Tuning an antibody against a DUF1934 protein

The starting design is an antibody Fv that grips a target loop between its heavy and light chains and lays its CDR-H2 across neighbouring strands. The target is a DUF1934 domain-containing protein from Bombilactobacillus, possibly just one domain of it. All structures and binding outcomes here are computed, not measured.

Target sequence: MERNAQNVQVHLKTQVVQDGEINNYHVDQAGEVVRLGDKLYIRYQEAPAEQENENVKVIVKIDSDNQISIKRKVGNNLTTNMVFNQLAEQNFDYQTAFGALKLVSRTKKLNVLVAKAPFSGQIDLDYSLHSGDNLIGDYKLQLIFS

Starting design: VH: EVQLVESGGGLIQPGGSLRLSCAASGFKLMSYDMSWVRQAPGKGLEWVSVIFAFGFKSYADSVKGRFTISRDNSKNTLYLQMSSLRAEDTAVYYCARDNTYSFEYWGQGTMVTVSS VL: DIQMTQSPFTLSASVGDRVTITCRASQSINNYLNWYQQKPGKAPKLLIYAASNLQSGVPSRFSGSESGTDFTLTISSLQPEDFATYYCQQSDGGQATFGQGTKVEIK

The predicted pose of the binder on its target:
Amino acid sequence: MERNAQNVQVHLKTQVVQDGEINNYHVDQAGEVVRLGDKLYIRYQEAPAEQENENVKVIVKIDSDNQISIKRKVGNNLTTNMVFNQLAEQNFDYQTAFGALKLVSRTKKLNVLVAKAPFSGQIDLDYSLHSGDNLIGDYKLQLIFS
Amino acid sequence: EVQLVESGGGLIQPGGSLRLSCAASGFKLMSYDMSWVRQAPGKGLEWVSVIFAFGFKSYADSVKGRFTISRDNSKNTLYLQMSSLRAEDTAVYYCARDNTYSFEYWGQGTMVTVSS
Amino acid sequence: DIQMTQSPFTLSASVGDRVTITCRASQSINNYLNWYQQKPGKAPKLLIYAASNLQSGVPSRFSGSESGTDFTLTISSLQPEDFATYYCQQSDGGQATFGQGTKVEIK
């Protein structure tokens, strides 16, 4: 039995501020939303590729009003499972060709809205990433599915 | 298909500066970790620098303070700004797309010669 | 710093031979060790990642293994197209290090 997957269109906008430079990034891809219990999973490909082992696949898990996670895989290899919690900073590993990097997320804003009719949703996430005491960047992410 | 094309190499005197470019196609450069790797004539491979998808940068000790890795995501291009060049920096410079474990795609390289 | 000592520097073998190349780390590392093949005038090509995983499109005669700080690339039956230089590569702490290389020559 398949999960209760619903096909959606995913619109993602991310503003990244690093080293005084502002960059905007967007993804417009077909995706799926799956509900398992009281958790919601949004799945899409960030960078579709001709070879399966080169695809960048993303799973966004809505855990609660205060927590989401974003899992990234390149092919079958998990690169990271970033966790964002509005009440506390989170430690996670980022897998790289250069070893596992210890990173910290600090969530400034997390809003999640899900509508039933028509089925749609929006995630607003503002966060910063750190390596030790060093700021890597500030991120403003908006994901819309419908 | 993934393609990486390096440019900007040439002959330069010691103490000079060059900027290398790596034009990427077939993928969004911002989504992947990107590295520079060099190879002196007749010698082995030496990793130079990486910029991670999330923006963190790292450098080999031999180039730290002299080289700067950067990218322009709107042009889908990776850069290596080299300064205070030395004879031992003479090499073919490759850009490579990294994944979780390895350097999976490589360009064909651009030659930098540091000689008086 | 982790140094990678690759041996032998040069290896002569006949078609059909089993070829073994060793890379030794100067200290304990995890399985973040990769093997690359490079032919003259060409960019390197990834063969094995994470010590033992075969890259897509690489013939099954190539394999990788580890024991402590020793990592091994094996070609089970050498083919004419396997003439090349082979490099191991390790990463730790945001740095990467290549071995010195092993040139495989056919007799």

Numbering is sequential along each chain. H: and L: mark the antibody's heavy and light chains, and unprefixed residues belong to the target. The loop residue F98 nestles among H:W47, H:V50, H:F52, H:F103 and L:A96, while H:F54 lies against Y94 and nearby hydrophobic side chains. This design is the first baseline.

If H:K28T in CDR-H1 and L:Y32R in CDR-L1 are made, the binder is predicted to bind better. The threonine rests against Y25, where lysine hydrogen-bonded to the H26 backbone of the target. The arginine trades tyrosine's contacts with Q95 and G99 for a hydrogen bond to the T96 backbone, a natural partner for its long donor side chain. Either could be responsible, and both enter the baseline.

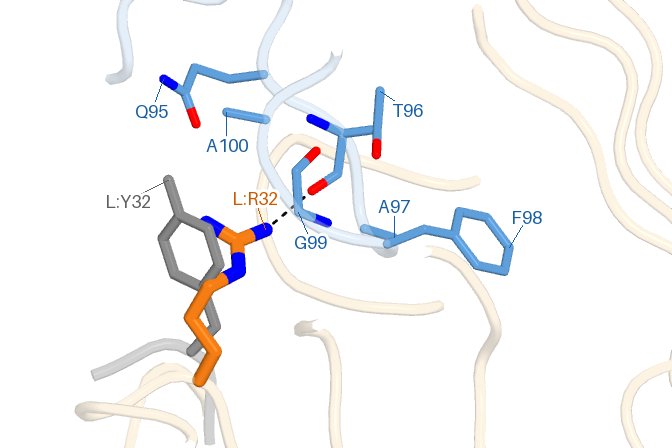
L:Y32R beside Q95, T96 and G99, with the old side chain gray, the new one orange and target residues blue. Only one of the repeated predictions is pictured each time, with dashes for its possible hydrogen bonds; the text counts only contacts that most of the models share.

For this binder, H:M30G with H:D33Y, both in CDR-H1, greatly hinders predicted binding. Methionine lay against Y25 and aspartate hydrogen-bonded to Y94. No reliable pose emerges for the mutant, so lost packing and a crowding tyrosine are only guesses. The baseline stays.

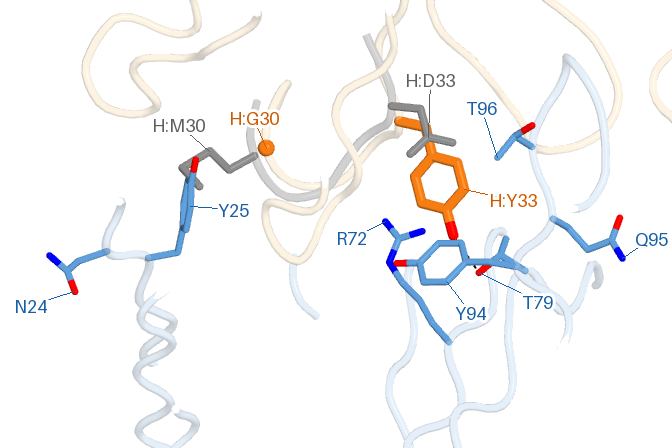
H:M30G and H:D33Y with Y25, R72 and Y94.

With H:Y32K in CDR-H1 and H:F56I in CDR-H2, the modelled binder plausibly binds worse. Lysine forms a salt bridge with E52 but abandons tyrosine's packing on V56 and V74, while isoleucine keeps I136 and adds S131. The pose shifts, and H:S31 and H:D33 lose their hydrogen bonds. An exposed salt bridge may be poor compensation, though the mutations cannot be separated. Neither is kept.

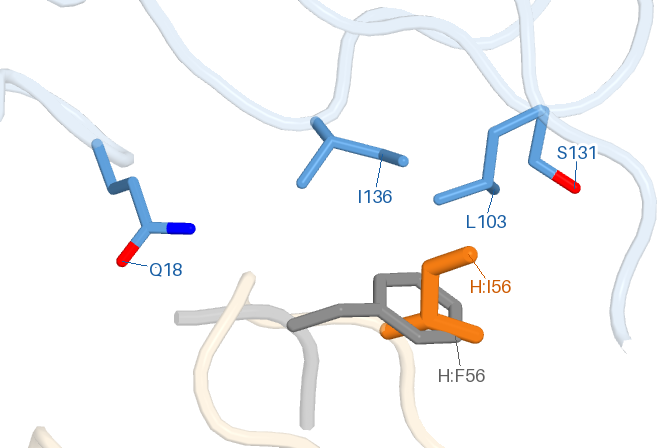
H:F56I near S131 and I136.

After H:A53I in CDR-H2, predicted affinity is higher. Alanine hardly reached R72 and Y94, whereas isoleucine packs against both, probably filling spare room. Its neighbours adjust: H:F52 gains Y94, and H:F54 gains M82 while leaving L101 and I136. This becomes the baseline.

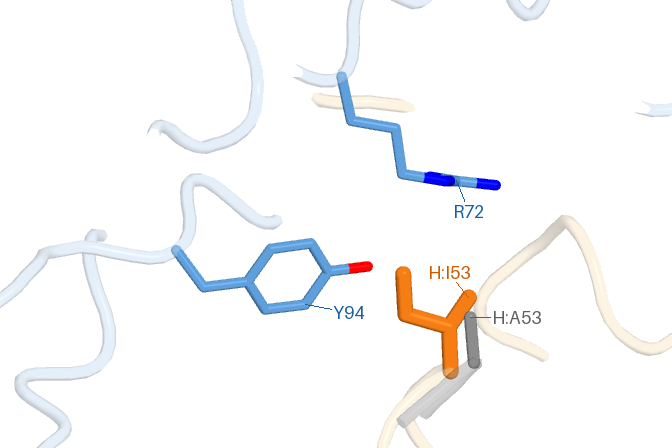
H:A53I with R72 and Y94.

The computed verdict on H:N99T in CDR-H3 with L:S91V in CDR-L3 is essentially unchanged binding. Threonine keeps asparagine's hydrogen bond to A97, which runs backbone to backbone and needs no particular side chain. Valine still touches F98 and replaces serine's hydrogen bond to the A97 backbone with packing, perhaps an even trade. The baseline stands.

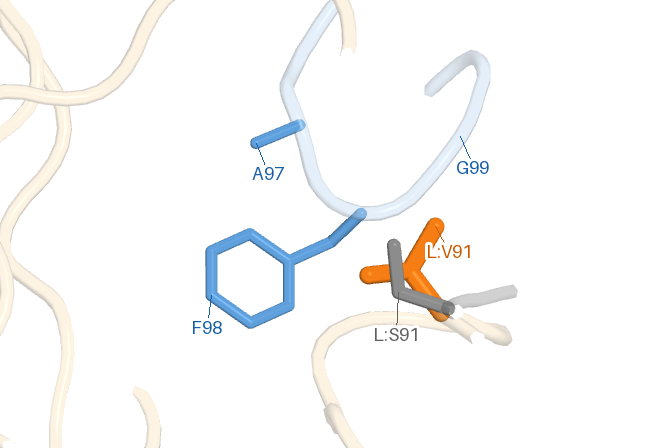
L:S91V beside A97, F98 and G99.

If H:S102E in CDR-H3 and L:S91T are made, the binder is expected to bind far worse. Threonine packs on A97 but loses serine's hydrogen bond and its contact with F98. Glutamate, like the serine before it, only grazes A97. The similarly shaped valine was tolerated at L:91, so the new charge is a suspect, but the contacts do not settle it. Both are dropped.

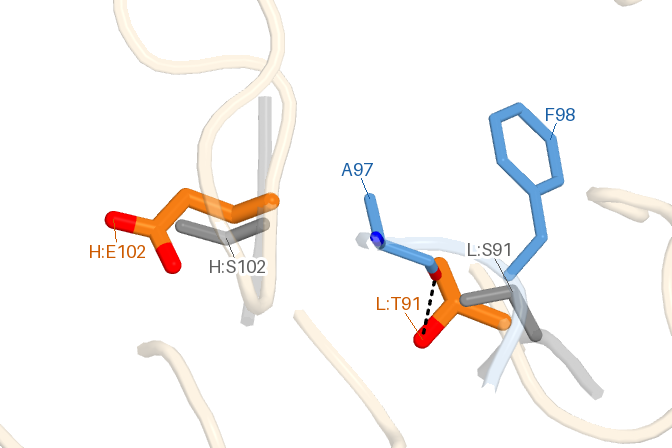
L:S91T and H:S102E near A97 and F98.

For this binder, H:S31N in CDR-H1 with H:F52Y in CDR-H2 is predicted to be roughly binding-neutral. Serine hydrogen-bonded to E46 and, through its backbone, R72. Asparagine bonds to R72 and touches V74 instead. Tyrosine loses Y94 but keeps the ring's packing on T96, F98 and L101, which may be why the pair is tolerated. The baseline is unchanged.

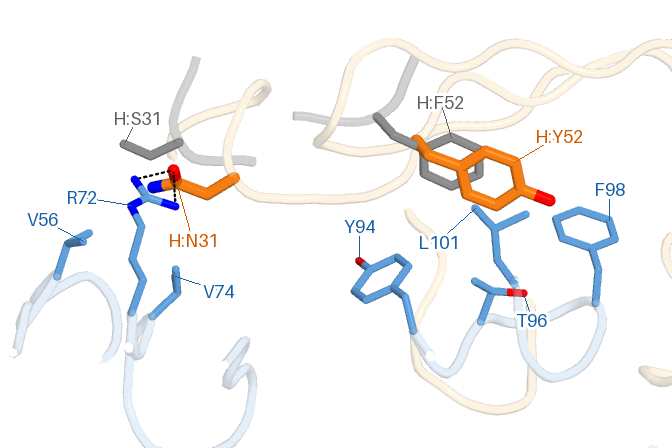
H:F52Y and H:S31N among R72, V74, T96, F98 and L101.

With L:A96F in CDR-L3, the modelled binder plausibly binds far worse. Alanine touched F98, and the new ring touches both A97 and F98. However, the pose shifts, H:F103 loses F98, and H:N99 loses its backbone bond to A97. The ring apparently takes up space the target loop needs, and it is discarded.

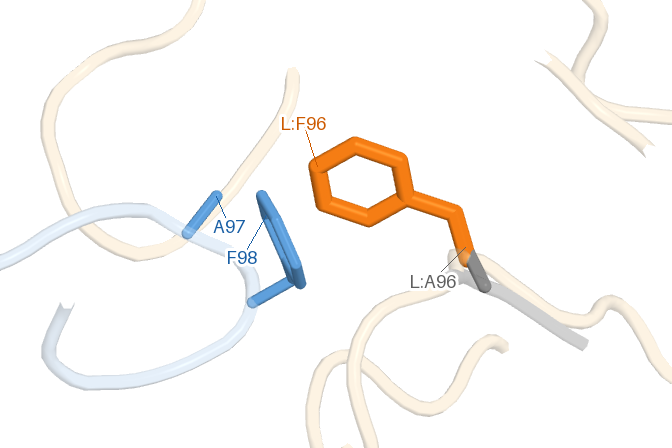
L:A96F against A97 and F98.

After H:S31N and H:S102M, predicted affinity is far lower. Asparagine hydrogen-bonds to both of serine's partners, E46 and R72, and methionine merely brushes A97, so the contacts offer no explanation. Since H:S31N was tolerated earlier, suspicion falls on H:102, where size may matter more than charge. Neither mutation is carried forward.

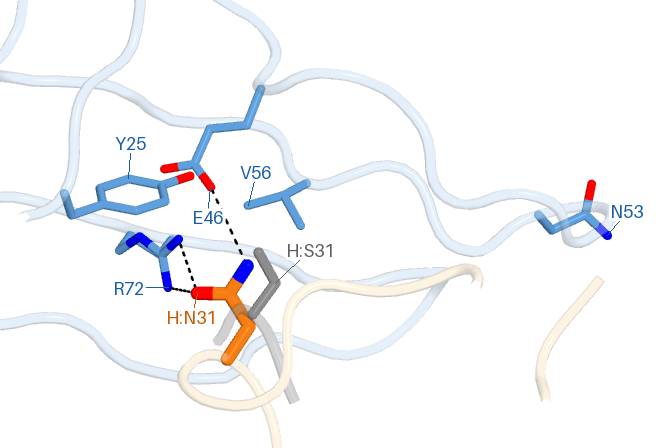
H:S31N with E46 and R72.

The computed verdict on H:N99W is greatly reduced binding. Asparagine's backbone bonded to A97, but with tryptophan there is no trustworthy pose to inspect. Threonine preserved that bond, which suggests that this part of CDR-H3 accepts a compact side chain but cannot house a large ring. The baseline holds.

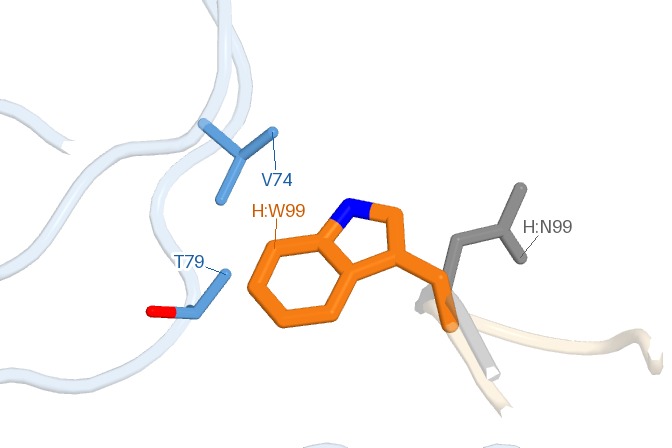
H:N99W with V74 and T79.

If H:Y32F and L:A96W are made, the binder is predicted to bind far worse. Phenylalanine keeps tyrosine's packing on V56. Tryptophan retains alanine's contact with F98 and adds packing and a hydrogen bond at A97, yet H:N99 and L:R32 lose their bonds to A97, and H:F103 loses F98. The echo of L:A96F points to crowding, and the pair is set aside.

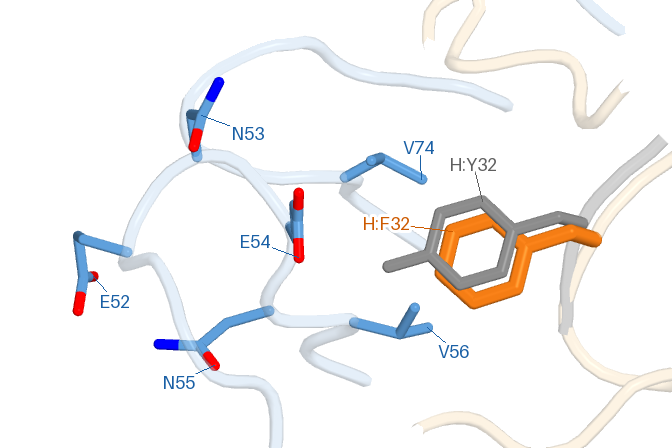
H:Y32F near E54 and V56.

For this binder, H:F54D with H:F56L, both in CDR-H2, greatly hinders predicted binding. H:F54 lay among M82, Y94, L103 and L129, with its backbone bonded to Q18 and Y139. Aspartate keeps only Y139. Leucine holds I136 and exchanges L101 for Q18, and the pose shifts. Offering a charge to a hydrophobic patch is the likely problem. The baseline stays.

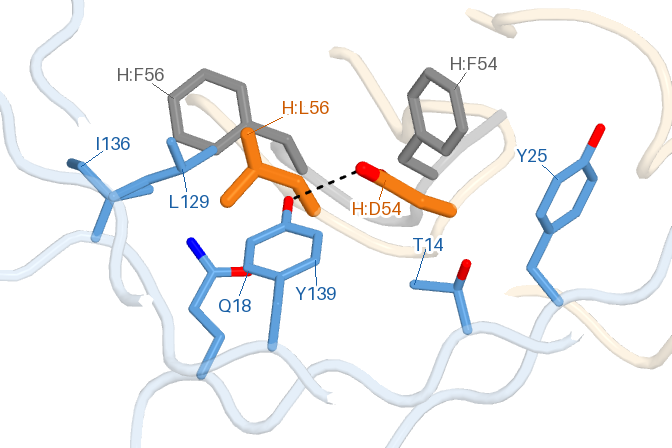
H:F54D and H:F56L near Q18, L129, I136 and Y139, with the old binder laid onto the new pose.

With H:D33N and H:F56L, the modelled binder plausibly binds worse. Asparagine keeps aspartate's hydrogen bond to Y94 but not its packing, and leucine keeps I136 but not L101. L:R32 also loses its bond to A97. Both mutations thin the contacts, and either could explain the decline. Neither is kept.

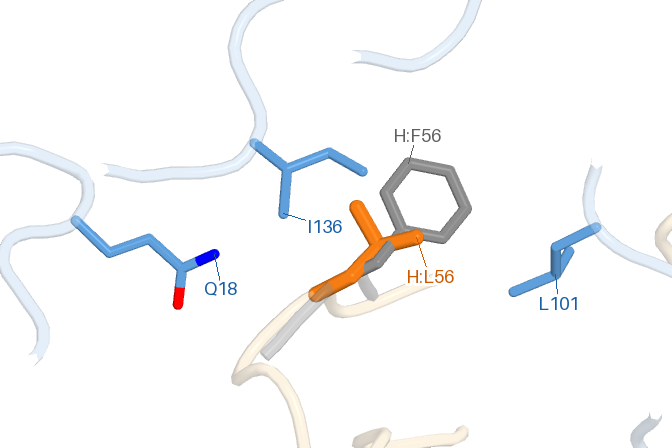
H:F56L with Q18, L101 and I136.

After H:F56I and L:S91G, predicted affinity is higher. Isoleucine packs on L103 and I136, where phenylalanine touched L101 and I136. Glycine gives up serine's hydrogen bond and barely meets the target loop, and H:N99 and L:R32 lose their bonds to A97. Elsewhere, H:Y32 and H:Y105 gain hydrogen bonds to E54. A roomier site may let the binder settle differently, though neither mutation is isolated. Both join the baseline, and the earlier setback with H:F56I now looks more attributable to H:Y32K.

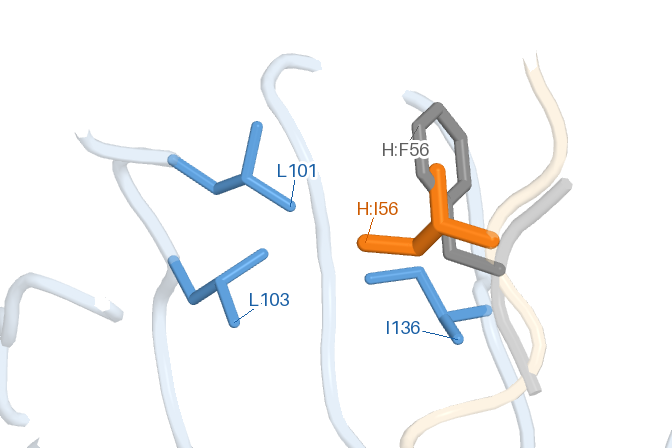
H:F56I with L101, L103 and I136.

That design is the best overall. It carries H:K28T, H:A53I, H:F56I, L:Y32R and L:S91G, has a confidently modelled interface, and is predicted to bind far better than the start.

Final design: VH: EVQLVESGGGLIQPGGSLRLSCAASGFTLMSYDMSWVRQAPGKGLEWVSVIFIFGIKSYADSVKGRFTISRDNSKNTLYLQMSSLRAEDTAVYYCARDNTYSFEYWGQGTMVTVSS VL: DIQMTQSPFTLSASVGDRVTITCRASQSINNRLNWYQQKPGKAPKLLIYAASNLQSGVPSRFSGSESGTDFTLTISSLQPEDFATYYCQQGDGGQATFGQGTKVEIK

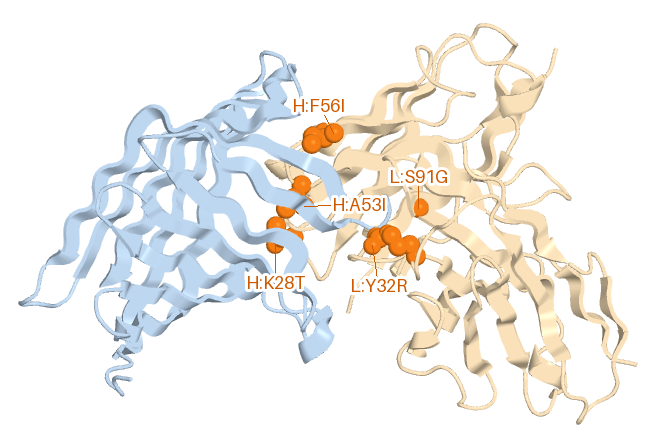
The final complex, with the target pale blue, the binder pale orange and side chains that differ from the start as orange spheres.

The predictions favor a binder that leaves room for the loop around F98. H:W47, H:V50, H:F52 and H:F103 supply hydrophobic walls, while the backbones of H:T100, L:G93 and L:G94 hydrogen-bond to the loop, as does the L:R32 side chain. Small residues suit L:91 and L:96, and compact ones suit H:99 and probably H:102.

Along the strands, the predictions favor hydrophobic side chains in CDR-H2: a ring at H:52, isoleucine at H:53 against R72 and Y94, phenylalanine at H:54 and, less certainly, isoleucine at H:56. CDR-H1 complements them with hydrogen bonds from H:S31 and H:D33 and the H:Y32 ring on V56. The clearest thing to avoid is a large ring at L:96 or H:99. Paired mutations also warn against charge at H:54 or H:32 and longer side chains at H:102.